# Antibody substitutions against a (2Fe-2S)-binding protein

The target is a (2Fe-2S)-binding protein: MNAVIQINSADAREYVRGDDGWFAIGSLDEVFGARACRGIDIEGVKIGLFRVDDEIHALDDICTHGAALLSDGEFEGHEVECPLHAGLVDVRTGRALAAPVSRDTRHHETRVEADVLFVRVQP

The starting antibody Fv, numbered sequentially along each chain: VH: QVQLVQSGAEVKKPGASVKVSCKASGYTFARFFIHWVRQAPGQGLEWMGRILPYRGKAKYAPRLQDRVTMTRDTSTSTVYMELSSLRSEDTAVYYCARPDDDGPSFLYWGQGTTVTVSS VL: DVVMTQSPLSLPVTLGQPASISCKSSQSLLSRYDHTGLNWFQQRPGQSPRRLIYEVSNRSSGVPDRFSGSGSGTDFTLKISRVEAEDVGVYYCMQLYQTPYTFGQGTRLEIK

The predicted pose of the binder on its target:
Amino acid sequence: MNAVIQINSADAREYVRGDDGWFAIGSLDEVFGARACRGIDIEGVKIGLFRVDDEIHALDDICTHGAALLSDGEFEGHEVECPLHAGLVDVRTGRALAAPVSRDTRHHETRVEADVLFVRVQP
Amino acid sequence: QVQLVQSGAEVKKPGASVKVSCKASGYTFARFFIHWVRQAPGQGLEWMGRILPYRGKAKYAPRLQDRVTMTRDTSTSTVYMELSSLRSEDTAVYYCARPDDDGPSFLYWGQGTTVTVSS
Amino acid sequence: DVVMTQSPLSLPVTLGQPASISCKSSQSLLSRYDHTGLNWFQQRPGQSPRRLIYEVSNRSSGVPDRFSGSGSGTDFTLKISRVEAEDVGVYYCMQLYQTPYTFGQGTRLEIK
């Protein structure tokens, strides 16, 4: 079986900006299911969502070193490995931890209210 | 200048353990994976695993994961590979290697450490 | 595991003549990001491996231009346009597509 991992990093759902500037993404089960991370697209900005215990963190999904999606990479604890060249990023902050990733990744605000995930995209 | 300098040759009996060191210099130790590759006499190369010194996180080849442990000492910029329950087929030259600055391919190699397992 | 198969395993060559080494993978090495994790290493007698080629066709710094790599998917080739005495050694392909990373069996290049 030739399993190329098909990742949902380019989910085609259209998310709508709320009056307060937050995007309602969905319930945690709808967003993650059994996964610890996934990618979404909010108004053309590719965003990786990462679950760390009870916290949800959002980063730009595009690796700052190369054109790859962080949400496609190996994710353990609070660290995600870029799938292209193995650079390491702290998902809680976007901080670059290991080469070849050397620039920090933009972090976006999240909140969970009544089991629904909201994201506010940073400029 | 990046350098990887390994510990000296070892002779061990079956059932023993060996711990090979790889001292790194010339770059930011914490930020680069170190891989271990071994080569039995007259044989090809076998990847054993890798460690990221930042937190000591390691990933092992499934064939060896029950017997191999990789650790590091950030104060001396040194990684270690320990192989337990040695068998004669573990006789090999053991190499540490570091990826290129901007890619995963193994650009820098240690000089190798010969481990001989004999009764 | 991705199996890497090299041919020939023994390659006697006359000085100044071309040499060609085949490497075949048991599955495609092309990532969804259009990178191919195929690399070539040279190991001279008594020495550590030395990277020759990365990402199919890119020569490492200091590697002579008589060495070239090509291929795609599952079929890859290392060529030496004019073999020199210093080229004696064993050549390995290696995949860095998925763990465990794996090498071909090696091709021993010797001067006739």

Every structure and change in binding here is computed, not measured.

## Heavy-chain R50P

Heavy-chain Arg50, in CDR-H2, forms a salt bridge with target Glu81. Does proline here do anything to binding at all? Yes, it is predicted to weaken it. No reliable pose emerges, but losing the charge is a plausible cause.

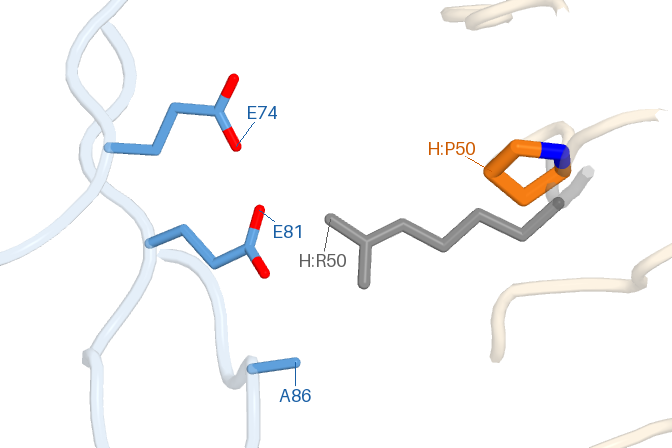
Heavy-chain R50P near target Glu74, Glu81 and Ala86, with the old side chain gray, the new orange and target residues blue. Each close-up shows one of several predicted models, with close polar atoms joined by dashes; the text goes by what most predictions agree on, which may be fewer bonds.

## Heavy-chain R31V and D102L

Heavy-chain Arg31, in CDR-H1, hydrogen-bonds to the target backbone at Ala96 and Ala99, while Asp102, in CDR-H3, grazes target His65, His85 and Pro100. True or false: this variant binds less tightly than the starting design? True, far less tightly in the prediction. Its placement is uncertain, and neither substitution can be blamed alone.

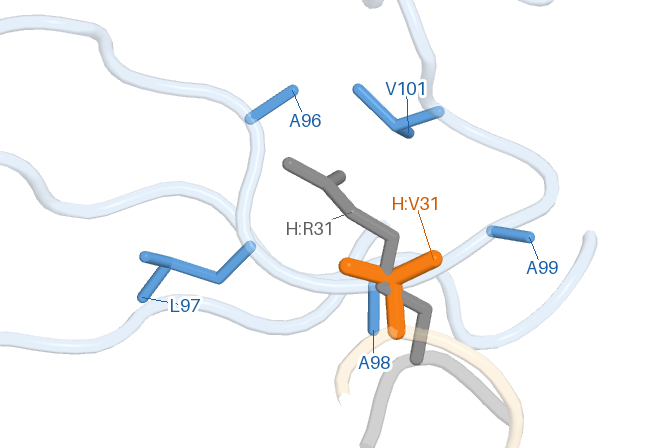
Heavy-chain R31V near target Ala96, Leu97 and Ala99.

## Heavy-chain R31Y and light-chain Y33I

Heavy-chain Arg31 now changes alongside light-chain Tyr33, in CDR-L1, which rests against target Ala68, Asp72 and Pro83 and hydrogen-bonds to Asp72 and the Leu69 backbone. Would ordering this pair give us a better binder? No, a far worse one is predicted, without a dependable pose. Losing either residue's hydrogen bonds could be responsible.

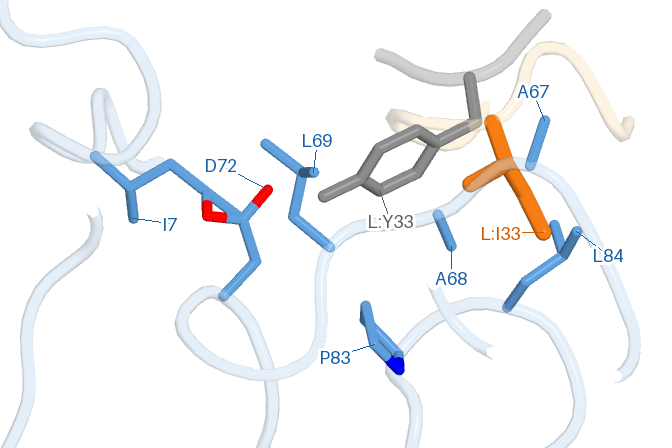
Light-chain Y33I, overlaid on the earlier pose, near target Leu69, Asp72 and Pro83.

## Heavy-chain F33M

Heavy-chain Phe33, in CDR-H1, leans on target Ala86. Can anyone tell me whether methionine improves affinity? No, predicted affinity drops sharply. The geometry is unresolved, but a flexible chain may replace a rigid ring poorly.

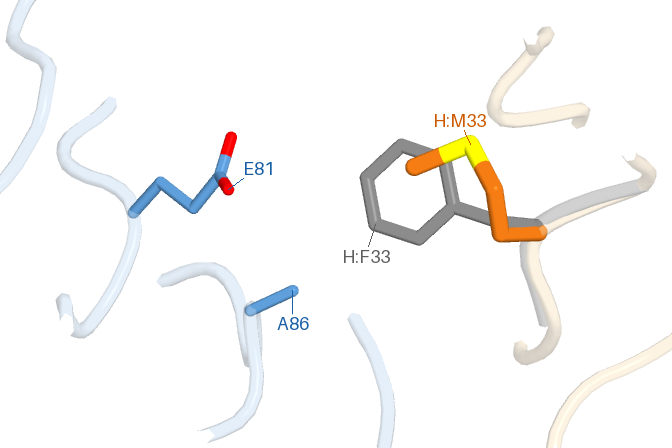
Heavy-chain F33M, overlaid on the earlier pose, near target Glu81 and Ala86.

## Heavy-chain R50Y

Return to heavy-chain Arg50, the partner of target Glu81. Would tyrosine disrupt binding? Yes, modelled binding suffers, with no trustworthy pose. Two very different uncharged replacements both fall short, suggesting that the charge matters.

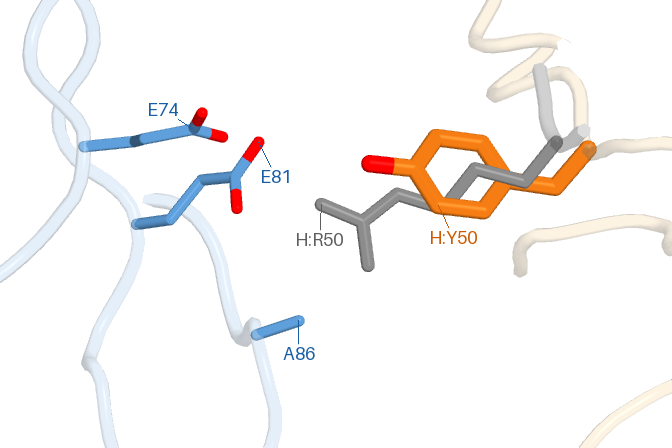
Heavy-chain R50Y near target Glu74, Glu81 and Ala86.

## Heavy-chain G103T

Heavy-chain Gly103, in CDR-H3, only brushes target His85 and Pro100. Does threonine undermine what the design already does well? No, it keeps pace in the prediction, perhaps because it finds no lasting target contact. Glycine stays.

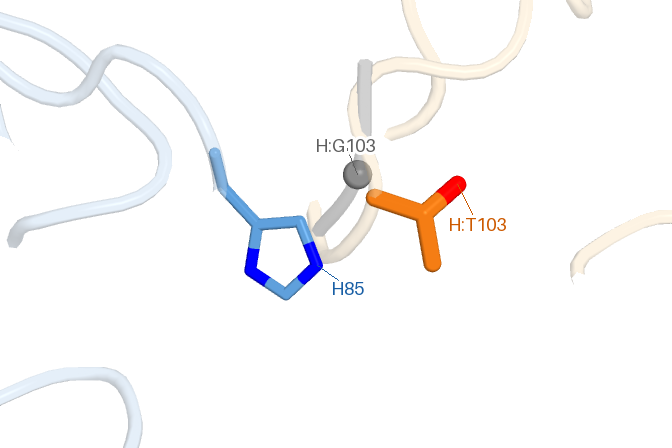
Heavy-chain G103T near target His85.

## Heavy-chain F32K

Heavy-chain Phe32, in CDR-H1, lies against target Ala99. Does lysine affect binding at all? Yes, computed binding weakens. The pose is uncertain, but a charge probably sits badly beside alanine's methyl group.

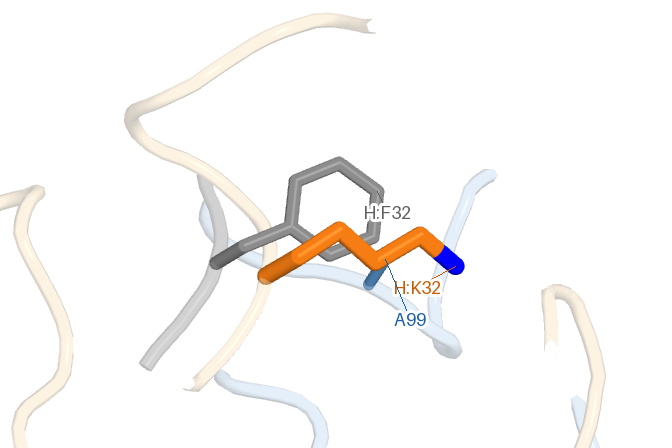
Heavy-chain F32K near target Ala99.

## Light-chain Y33V

Light-chain Tyr33, with its packing and hydrogen bonds around target Asp72, now changes alone. True or false: valine loosens binding? True, and the predicted loss is large. No convincing pose appears; valine presumably lacks both the reach and the hydroxyl this site needs.

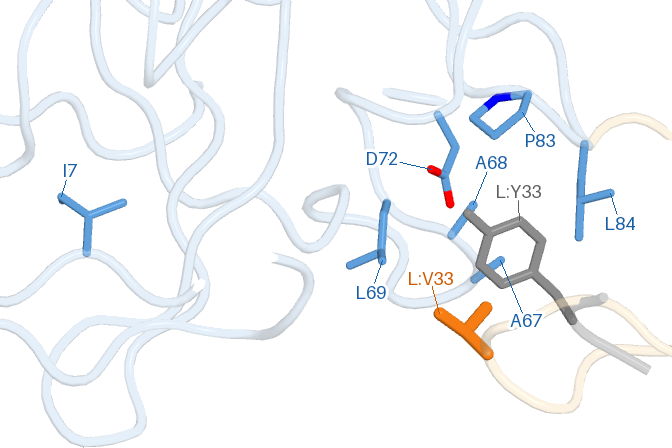
Light-chain Y33V near target Leu69, Asp72 and Pro83.

## Heavy-chain R55H

Heavy-chain Arg55, in CDR-H2, pairs with target Glu79 but sits near the positive target Arg92. Would ordering histidine give us a better binder? Yes, by prediction, and this variant becomes the current lead.

His55 hydrogen-bonds to Glu79 and packs against it. Heavy-chain Phe33 gains contact with target Ala98, while heavy-chain Lys57 loses its salt bridge to target Glu76. Histidine probably relieves the repulsion while still holding Glu79.

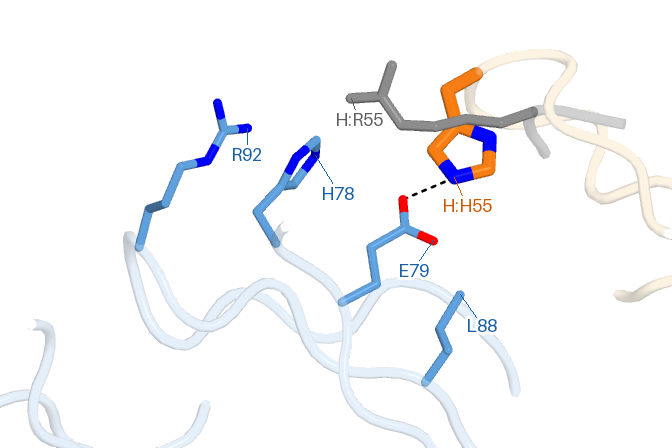
Heavy-chain R55H near target Glu79 and Arg92.

## Light-chain H35N

Light-chain His35, in CDR-L1, touches target Leu84. Could you tell me whether asparagine improves affinity? Yes, computed affinity rises, and the substitution is kept.

Asn35 retains that contact and hydrogen-bonds to the backbone of target Pro83 and Leu84, so its small amide seems well suited here. Heavy-chain Pro104 also meets target Ala86, though heavy-chain Lys59 loses its salt bridge to target Glu74.

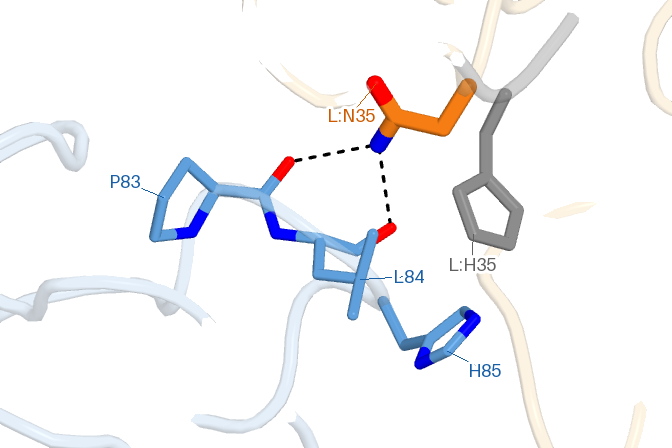
Light-chain H35N near target Pro83, Leu84 and His85.

## Light-chain T99K

Light-chain Thr99, in CDR-L3, has no consistent target partner. Would lysine disrupt binding? No, it enhances predicted binding and joins the current lead.

Lys99 forms salt bridges with target Glu74 and Glu81, so reaching this acidic patch likely explains the gain. Heavy-chain Lys59 regains Glu74, and heavy-chain Phe33 picks up target Leu88.

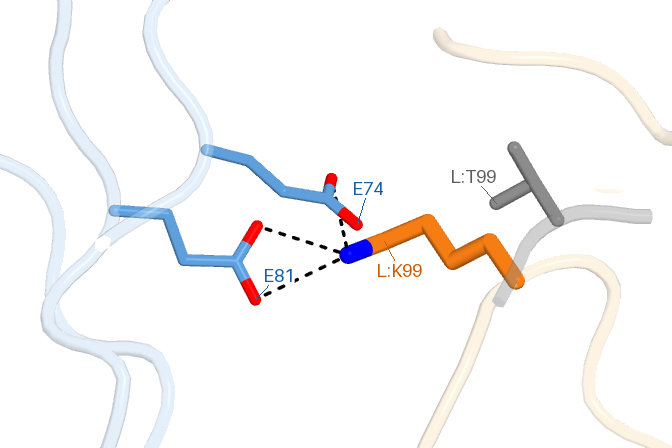
Light-chain T99K near target Glu74 and Glu81.

## Heavy-chain G103T and P104N

In CDR-H3, heavy-chain Gly103 skims target His85 and Pro100, and heavy-chain Pro104 rests on His85. Does replacing both undermine the current lead? No, the pair is predicted to build on it, and both carry forward.

Both new residues pack against His85. Heavy-chain Asp102 gains backbone hydrogen bonds to target His65 and His85, and light-chain Glu55 hydrogen-bonds to His85. Threonine alone was neutral earlier, so removing proline may let the loop resettle, but P104N is never tested separately.

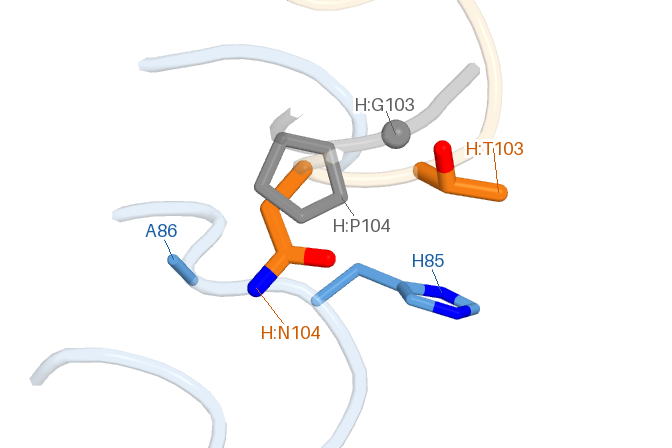
Heavy-chain G103T and P104N near target His85 and Ala86.

## Light-chain R32K

Light-chain Arg32, in CDR-L1, forms a salt bridge with target Asp72. Does lysine do anything to binding? Not really, it is predicted to be neutral. The bridge persists, suggesting that either positive residue serves. Arginine stays.

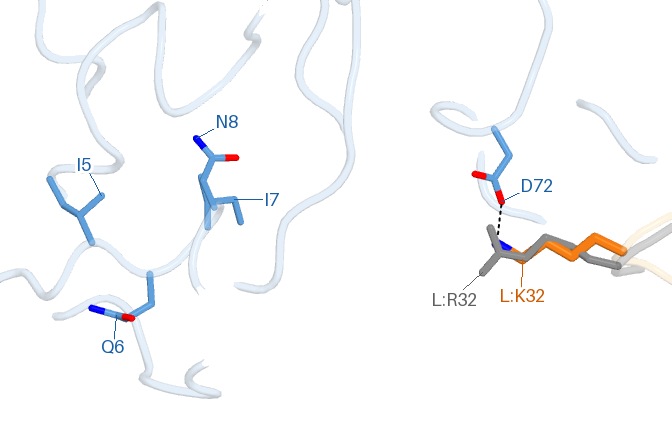
Light-chain R32K near target Ile7, Asn8 and Asp72.

## Heavy-chain F32M and K59P

Heavy-chain Phe32 contacts target Ala99, and Lys59, in CDR-H2, now bridges target Glu74 and Glu81. True or false: this variant binds less tightly than the current lead? True, as modelled, so it is set aside.

Met32 still touches Ala99, but Pro59 holds nothing steadily, and heavy-chain Arg31 loses a hydrogen bond to the target Leu97 backbone. The missing salt bridges may be responsible, though neither substitution is isolated.

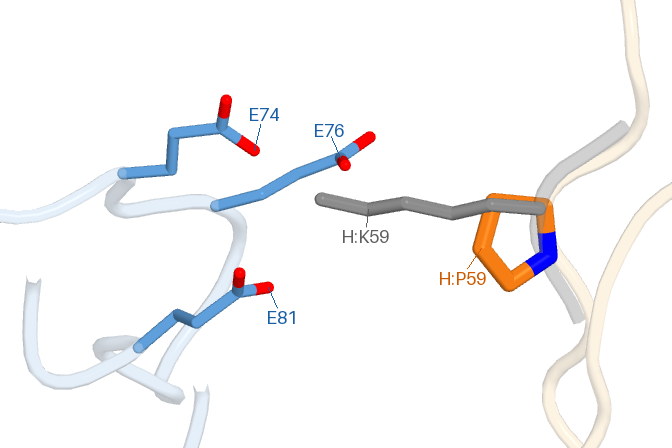
Heavy-chain K59P near target Glu74, Glu76 and Glu81.

## Heavy-chain D101E and light-chain Y33K

Heavy-chain Asp101, in CDR-H3, scarcely reaches target Pro100, while light-chain Tyr33 holds target Ala67, Ala68, Leu69, Asp72 and Pro83. Would ordering this pair give us a better binder? No, a worse one is expected, and the current lead stands.

Glu101 remains peripheral. Lys33 contacts only target Leu84, and light-chain Asn35 loses its bond to Pro83. Losing tyrosine's network is the likelier cause, although the two effects cannot be separated.

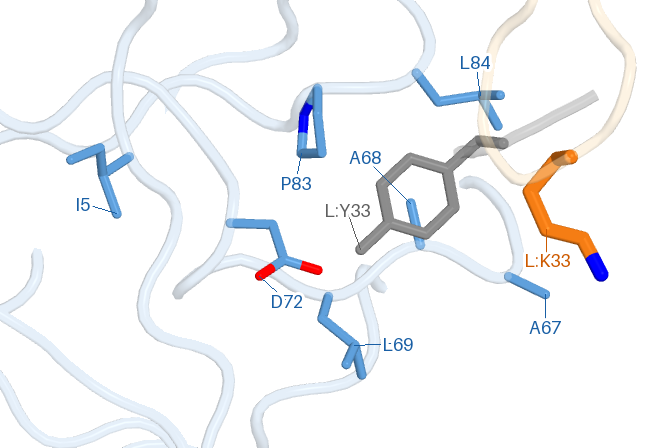
Light-chain Y33K near target Asp72, Pro83 and Leu84.

## What this target wants

The best design carries heavy-chain R55H, G103T and P104N with light-chain H35N and T99K. It is predicted to bind far better than the start, with a confidently modelled interface.

Its sequence: VH: QVQLVQSGAEVKKPGASVKVSCKASGYTFARFFIHWVRQAPGQGLEWMGRILPYHGKAKYAPRLQDRVTMTRDTSTSTVYMELSSLRSEDTAVYYCARPDDDTNSFLYWGQGTTVTVSS VL: DVVMTQSPLSLPVTLGQPASISCKSSQSLLSRYDNTGLNWFQQRPGQSPRRLIYEVSNRSSGVPDRFSGSGSGTDFTLKISRVEAEDVGVYYCMQLYQKPYTFGQGTRLEIK

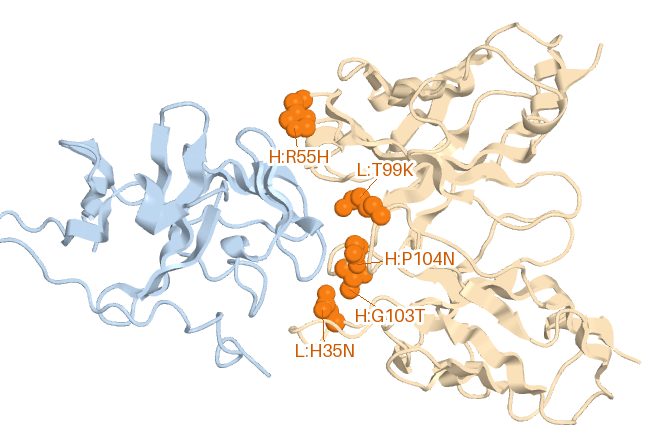
The final complex, with the target pale blue, the binder pale orange and side chains that differ from the start as orange spheres.

The predictions favor positive side chains at heavy-chain 50 and light-chain 99, and probably heavy-chain 59, facing the target's Glu74 and Glu81 patch. Light-chain 32 accepts arginine or lysine opposite target Asp72. Near target Arg92, however, heavy-chain 55 does better with histidine than arginine.

They also favor aromatic rings at heavy-chain 32 and 33, tyrosine at light-chain 33, and a small amide at light-chain 35 to bond with the target backbone. Paired substitutions support heavy-chain Thr103 with Asn104 against target His85 and, more tentatively, keeping heavy-chain Arg31.

They argue against removing the charge at heavy-chain 50, placing lysine against target Ala99, or trading those aromatic rings for smaller or more flexible side chains.